Target, a DUF6953 family protein from Enterobacterales: MPTIDDVAEWMKSELDKSNRLYQETTVYKIKPLFGEVFVYTNANGNFSIDKKVLNKFKKLTGDYVIWE

Starting binder, a nanobody (VHH): QVQLQESGGGLVQAGGSLRLSCAASGNSFSLYLFGWYRQAPGKERELVASITTSGRTIYADSVKGRFTISRDNAKNTVYLQMNSLKPEDTAVYYCAAVRALGSFLLVRAPNIYDYWGQGTQVTVSS

Predicted starting complex, target first:
Amino acid sequence: MPTIDDVAEWMKSELDKSNRLYQETTVYKIKPLFGEVFVYTNANGNFSIDKKVLNKFKKLTGDYVIWE
Amino acid sequence: QVQLQESGGGLVQAGGSLRLSCAASGNSFSLYLFGWYRQAPGKERELVASITTSGRTIYADSVKGRFTISRDNAKNTVYLQMNSLKPEDTAVYYCAAVRALGSFLLVRAPNIYDYWGQGTQVTVSS
Repeated sequence: MPTIDDVAEWMKSELDKSNRLYQETTVYKIKPLFGEVFVYTNANGNFSIDKKVLNKFKKLTGDYVIWE
Repeated sequence: QVQLQESGGGLVQAGGSLRLSCAASGNSFSLYLFGWYRQAPGKERELVASITTSGRTIYADSVKGRFTISRDNAKNTVYLQMNSLKPEDTAVYYCAAVRALGSFLLVRAPNIYDYWGQGTQVTVSS
């Protein structure tokens, strides 16, 4: 069973490829790779990455990675 | 579709101050993350500071406490206030921009920025 750590570490490896990671594209990849439990529908009706996954990802990537 | 023009560089004595400006032309200034980079002869281009769309700032360790990045969305301009200048700060300073909407960005990596200015020379004499 995939874990929060599995998804966050995969996101770190994807970021390392080009120093940029688009959230919409990443959600599209997370669903088939790890399952829908790691995404949710935000207030605008769009899919977003699970908050626990994002919190772990931010810990893995440090101060020079921002998201907006 | 953003053009960036730096200004404010020049020659200054050690311990002095300069303020750099980066005028941005084009649409949607408020949607861009901006950064200042510098490159000394024979060295790699390095991050000085960056500022997010919401105004959050990130600084290289070598300039913390001495430099301040800011933005004025009404004037489509990004600033770098440089205080307590040292000869080691001598470089060409570049403004750079990327549309940060919906992405994770390693801001010290130059390859994330889509737009660059031509640079302005800062020379700090002892």

The site comprises target strand residues R20 to Y22, I49 and V65 to E68, loop residues N19, D63 and Y64, and helical residues M11, L15, S18, Q23, L54 and F57. The binder's CDR3 runs along it, making backbone hydrogen bonds to both strand segments, while CDR2 meets target Y64, I66 and E68. Numbering is sequential along each chain and follows no antibody scheme.

However plausible they look, all structures and binding effects here are computed, not measured. Each trial is compared with the parent, the best design up to that point.

## Trial 1: F104H

F104H, in the binder's CDR3, yields a far looser predicted binder. The parent's phenylalanine sits among target M11, L21, L54, F57 and W67, a largely hydrophobic pocket. The histidine variant cannot be placed reliably on the target, so its contacts are unknown, but a smaller, polar ring probably suits this pocket poorly. F104 stays.

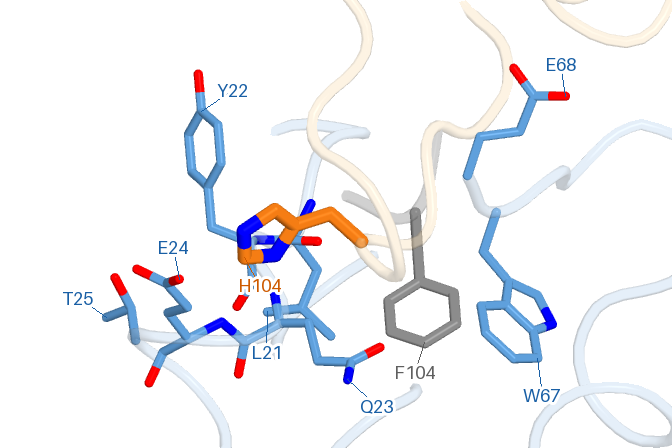
F104H laid onto the parent's pose near target L21, Q23 and W67, with the old side chain gray, the new one orange and target residues blue. These views use one predicted model apiece and draw its polar contacts as dashes; the discussion ignores those that don't recur across predictions.

## Trial 2: L101S

Adding L101S to CDR3 should make binding tighter. Leucine only grazes target E68, whereas serine forms a backbone-to-backbone hydrogen bond with it. Binder A100 also gains contact with E68 and binder S103 with target R20, although binder T52 and S54 lose their hydrogen bonds to E68. A smaller side chain may let the loop settle closer. L101S is carried forward.

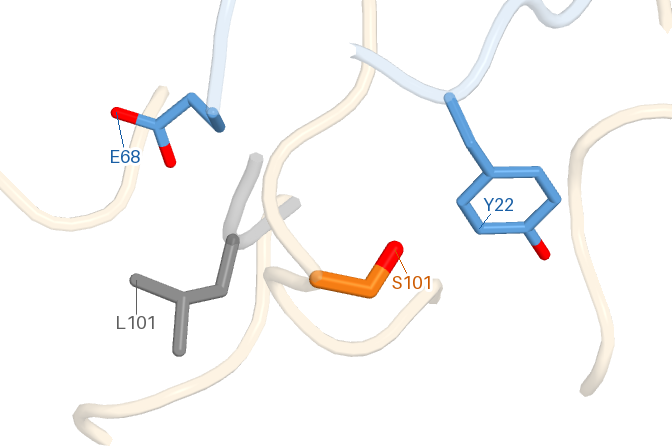
L101S with target Y22 and E68.

## Trial 3: A100S

Given A100S in CDR3, predicted binding drops. Alanine rests against target E68, but serine hardly reaches it. Binder T52 and S54 regain their hydrogen bonds to E68, while the backbone bonds from binder S101 to E68 and binder Y59 to target Y64 disappear. The added hydroxyl seems to undo the arrangement reached in trial 2. A100 stays.

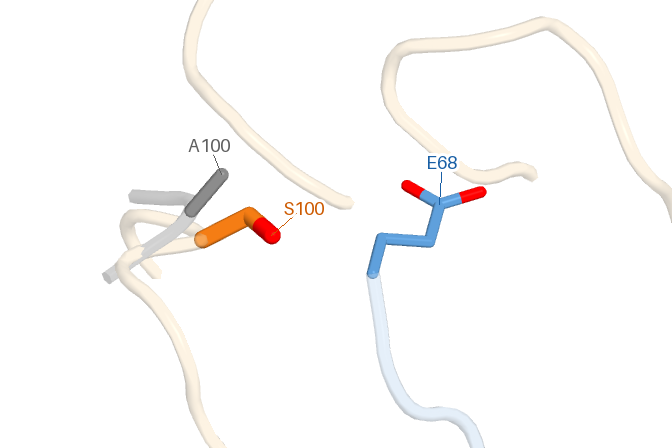
A100S beside target E68.

## Trial 4: F104W

Under F104W, computed affinity goes up. In the parent, phenylalanine touches target L21, L54, F57 and W67. Tryptophan keeps these contacts and the backbone hydrogen bond to L21, and also reaches M11, Q23, I49 and V65. Its larger, mostly nonpolar ring system probably fills the pocket more completely. This variant becomes the parent.

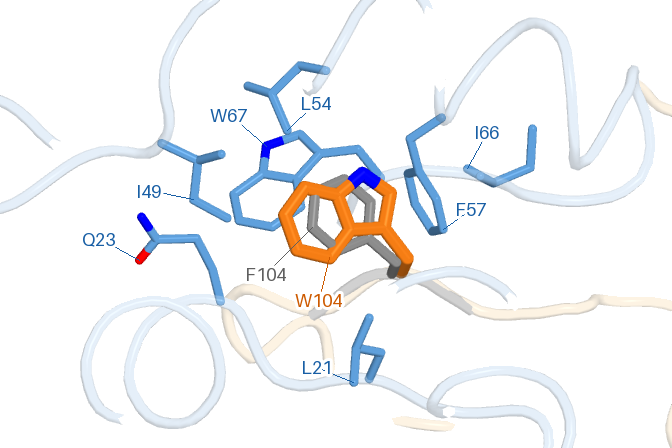
F104W among target L21, Q23, I49, L54, F57 and W67.

## Trial 5: L105K and L106F

L105K and L106F together yield a binder predicted to be about equivalent to the parent. At CDR3 position 105, lysine keeps the backbone bond to target I66 and trades leucine's contact with R20 for a hydrogen bond to the E68 backbone. At 106, phenylalanine meets target N19, Y64 and V65 just as leucine does. The preserved backbone pairing may explain the tolerance, though opposing effects could also cancel. Neither substitution is kept.

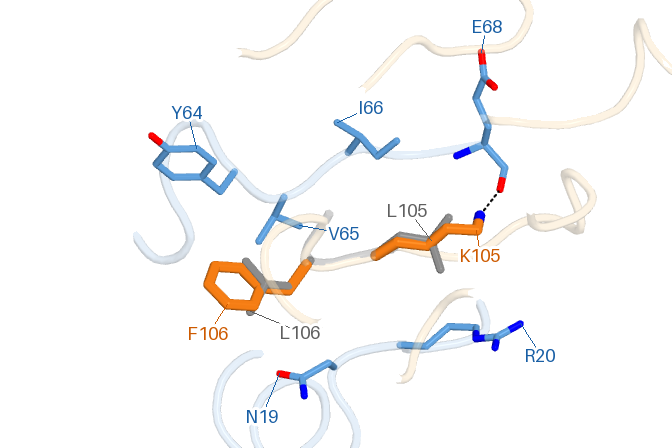
L105K and L106F with target N19, R20, Y64, V65, I66 and E68.

## Trial 6: I58N

With I58N in CDR2, binding is expected to be weaker. Isoleucine lies against the ring of target Y64 and the side chain of I66, and asparagine makes only marginal contact with either. A polar amide is probably a poor cover for this hydrophobic patch. I58 stays.

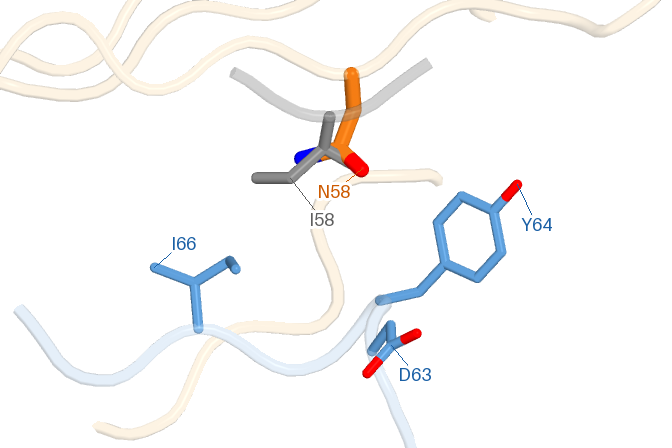
I58N near target D63, Y64 and I66.

## Trial 7: R56K and W104F

Modelled binding falls when R56K and W104F are combined. In CDR2, arginine only brushes target D63 and I66, and lysine has no consistent contact. In the pocket, phenylalanine gives up target I49 and V65. Reversing the gain of trial 4 is the likelier cause, but this pair does not separate the effects. The parent is unchanged.

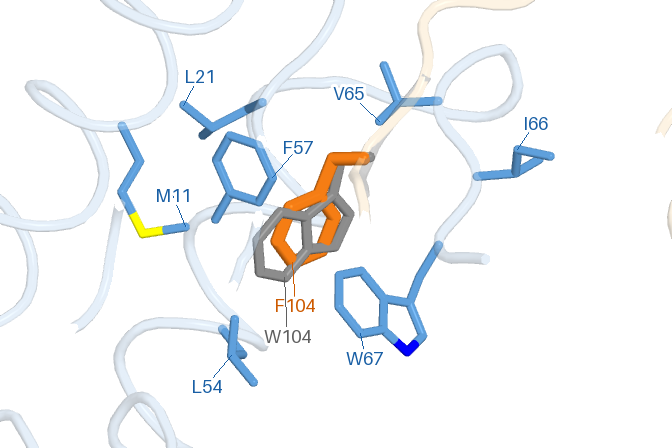
The W104F substitution of this pair, among target M11, L21, L54, F57, V65 and W67.

## Trial 8: S101G and D114F

Under S101G and D114F, both in CDR3, predicted affinity holds roughly steady. Glycine keeps the backbone bond to target E68, suggesting that position 101 benefits from being small and does not need a hydroxyl. Binder D114, which forms a salt bridge with target R20 in the starting design, scarcely meets it in this parent, so little seems lost when phenylalanine makes no lasting contact. Neither substitution is adopted.

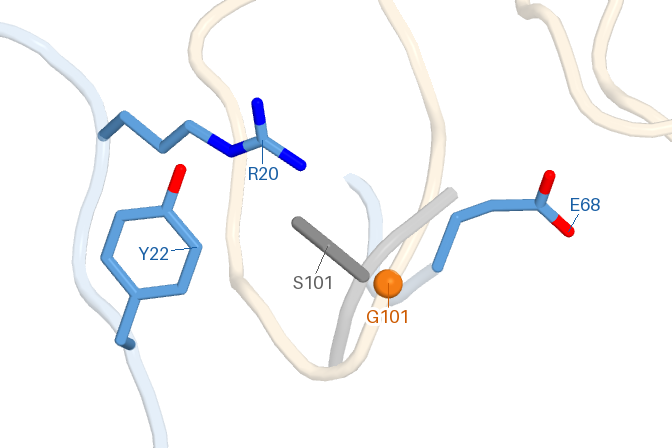
The S101G substitution of this pair, with target R20, Y22 and E68.

## Trial 9: L106N and R108L

L106N and R108L, applied together to CDR3, yield a tighter predicted binder. Asparagine at 106 loses leucine's contact with target Y64, but keeps V65 and the backbone bond to N19, and adds a side-chain hydrogen bond to N19. Leucine at 108 lies against Y64, as arginine does in the parent. Either the amide pairing or a nonpolar neighbor for the tyrosine could help, and the credit cannot be divided. Both are carried forward.

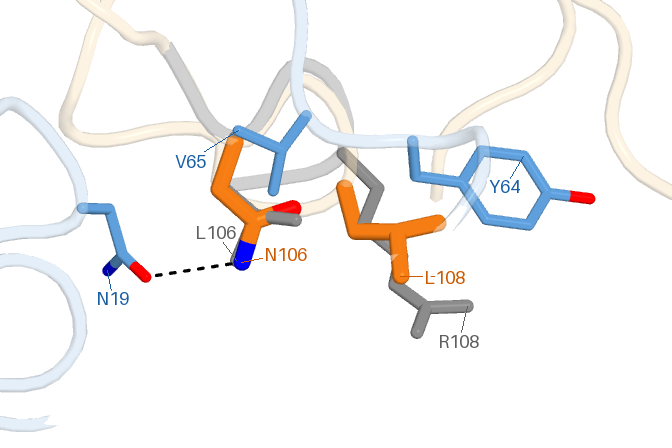
L106N and R108L with target N19, Y64 and V65.

## Trial 10: S103T

Adding S103T to CDR3 should make little difference to binding. Threonine, like serine, touches target Y22 and bonds to E68 through the backbone. Binder I112 gains contact with target R20, while binder T52 and A100 lose contact with E68 and binder N111 loses its bond to the target S18 backbone. The extra methyl group brings no evident net benefit, and S103 stays.

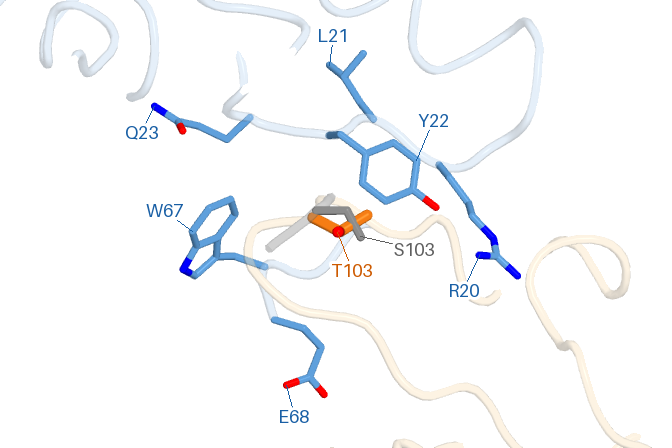
S103T near target R20, Y22 and E68.

## Trial 11: N111D

Given N111D in CDR3, computed binding stays about level. Aspartate keeps the hydrogen bond to target N19 but loses the one to the S18 backbone, as fits a side chain that can no longer donate a hydrogen bond. Binder N106 also loses contact with target V65. Trial 10 likewise gives up the S18 bond without a clear cost, so it appears dispensable. The parent keeps N111.

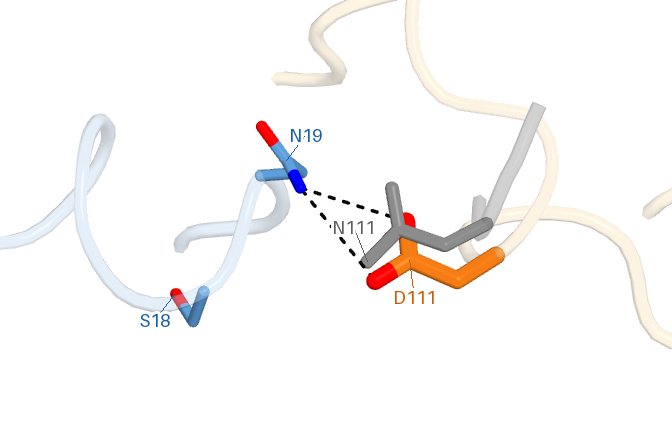
N111D beside target S18 and N19.

## Trial 12: W104E

Under W104E, predicted affinity goes down sharply. Glutamate keeps the backbone bond to target L21, still touches F57 and W67, and forms a hydrogen bond to Q23. It loses the packing against M11, L21, I49, L54 and V65. That new bond probably cannot repay both an underfilled pocket and the cost of placing a charge among hydrophobic residues. W104 stays.

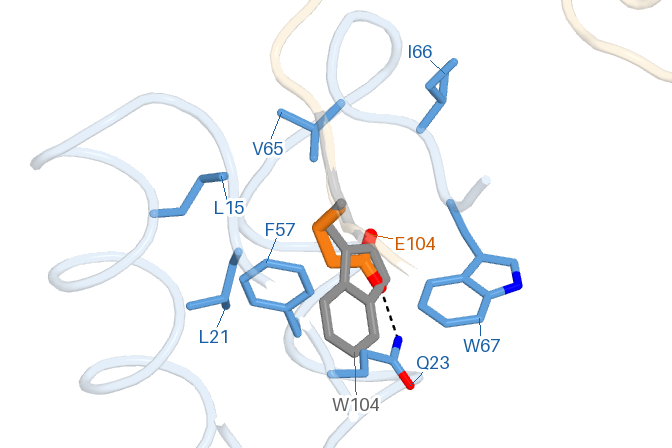
W104E among target L21, Q23, F57, V65 and W67.

## Trial 13: N106H

N106H yields a looser binder in the model. Histidine retains the backbone bond to target N19 and the contacts with N19 and V65, but lacks asparagine's side-chain hydrogen bond to N19. The ring is presumably less well shaped to pair with the target amide. This favors asparagine over histidine without settling which substitution drives trial 9. N106 stays.

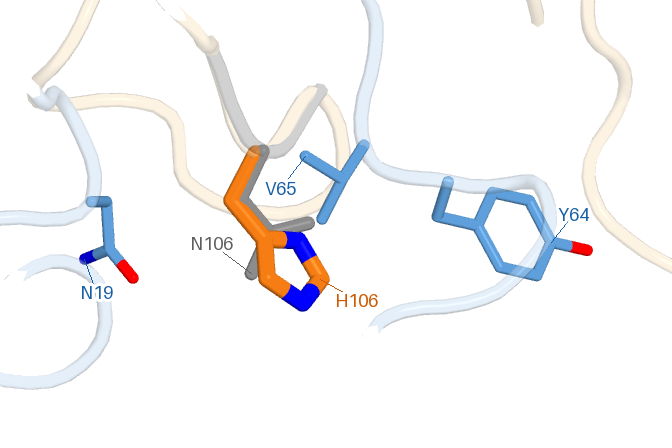
N106H with target N19, Y64 and V65.

## Trial 14: S103V

Adding S103V is expected to leave binding much the same. Valine keeps serine's contact with target Y22 and backbone bond to E68, and extends to R20 and L21. As with threonine, binder I112 gains contact with R20 and binder N111 loses its bond to target S18. Position 103 appears to contribute mainly through its backbone. The substitution is not kept.

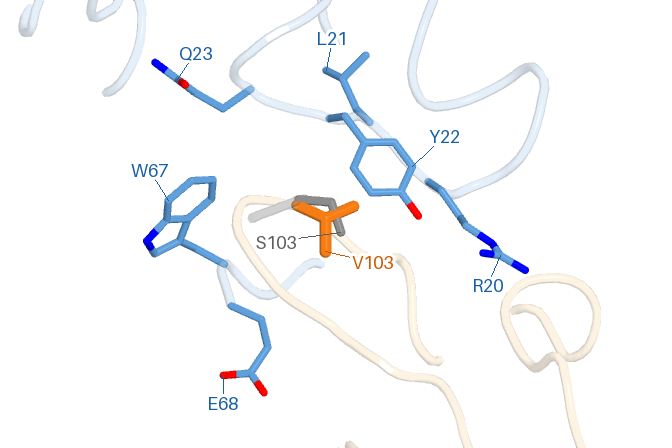
S103V near target R20, L21, Y22 and E68.

## Trial 15: W104F and N106R

Given W104F and N106R, predicted binding drops steeply. Phenylalanine again fails to reach target I49 and V65. Arginine keeps asparagine's interactions with target N19 and V65, and adds contact with L15 and a salt bridge to D16, while binder T52 gains a hydrogen bond to target E68. The poorer pocket filling may account for some of the loss, but the contacts do not explain its size. The parent stands.

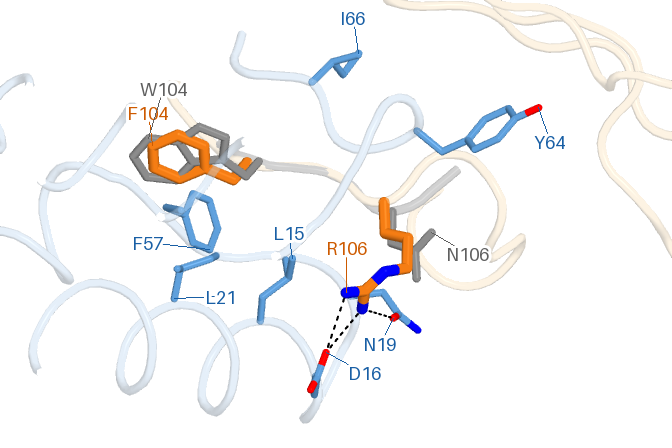
W104F and N106R with target L15, D16, N19, L21 and F57.

## Trial 16: W104F

Under W104F alone, computed affinity goes down. Phenylalanine holds on to target L21, L54, F57 and W67 but loses M11, Q23, I49 and V65, mirroring trial 4. This substitution could therefore account for trial 7. The loss is smaller than in trial 15, which suggests that arginine at 106 does harm there despite its salt bridge. W104 is retained.

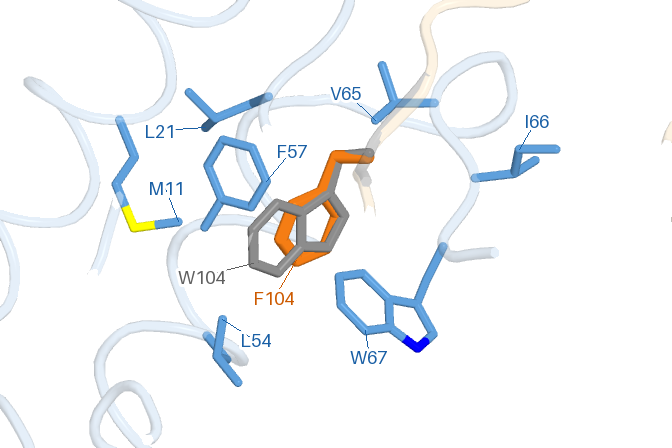
W104F among target M11, L21, L54, F57, V65 and W67.

## Trial 17: S103Y and N106H

S103Y with N106H yields a looser predicted binder. Tyrosine keeps the backbone bond to target E68 and touches R20, L21 and Y22, much as valine does, and binder I112 again gains contact with R20. Histidine once more lacks the side-chain bond to target N19. N106H alone gives a similar loss in trial 13, so tyrosine need not be harmful, but it offers no rescue. Neither substitution is kept.

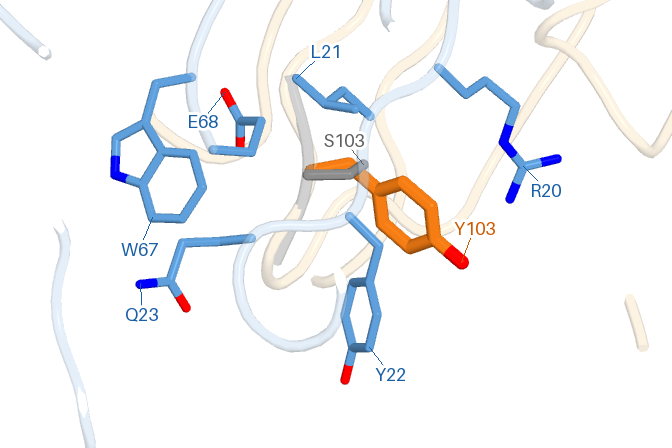
The S103Y substitution of this pair, near target R20, L21, Y22 and E68.

## The resulting design

The best design overall comes from trial 9 and carries L101S, F104W, L106N and R108L. It is predicted to bind far more tightly than the starting nanobody, with a confidently modelled interface.

Its sequence: QVQLQESGGGLVQAGGSLRLSCAASGNSFSLYLFGWYRQAPGKERELVASITTSGRTIYADSVKGRFTISRDNAKNTVYLQMNSLKPEDTAVYYCAAVRASGSWLNVLAPNIYDYWGQGTQVTVSS

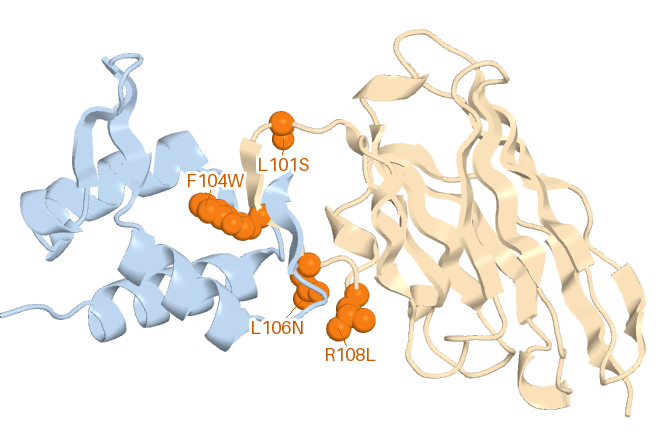
The whole final complex, with the target pale blue, the binder pale orange and the side chains that differ from the start as orange spheres.

## What this target wants

The predictions favor a CDR3 whose residues 102 to 107 pair through their backbone with target N19, L21, Q23, Y64, I66 and E68, anchored by a large aromatic side chain at binder position 104. Tryptophan is the best of those tried, reaching I49 and V65 in the pocket lined by target M11, L21, L54, F57 and W67. Phenylalanine is less favorable, and histidine and glutamate much less so.

Around this anchor, they favor hydrophobic cover for target Y64 and I66, supplied by binder I58 and V107, and small residues near target E68: alanine at 100 and serine, or probably glycine, at 101. Asparagine at 106, bonding to target N19, is favored together with leucine at 108 against Y64. Positions 103 and 111 tolerate the single substitutions tried without gaining from them, and 105 and 114 also appear permissive, though each is tested only in a pair.

The predictions argue against a smaller, polar or charged residue at 104, asparagine at 58, serine at 100, and histidine or probably arginine at 106. An added hydrogen bond or salt bridge is not enough to improve predicted binding when it comes with poorer filling of the pocket.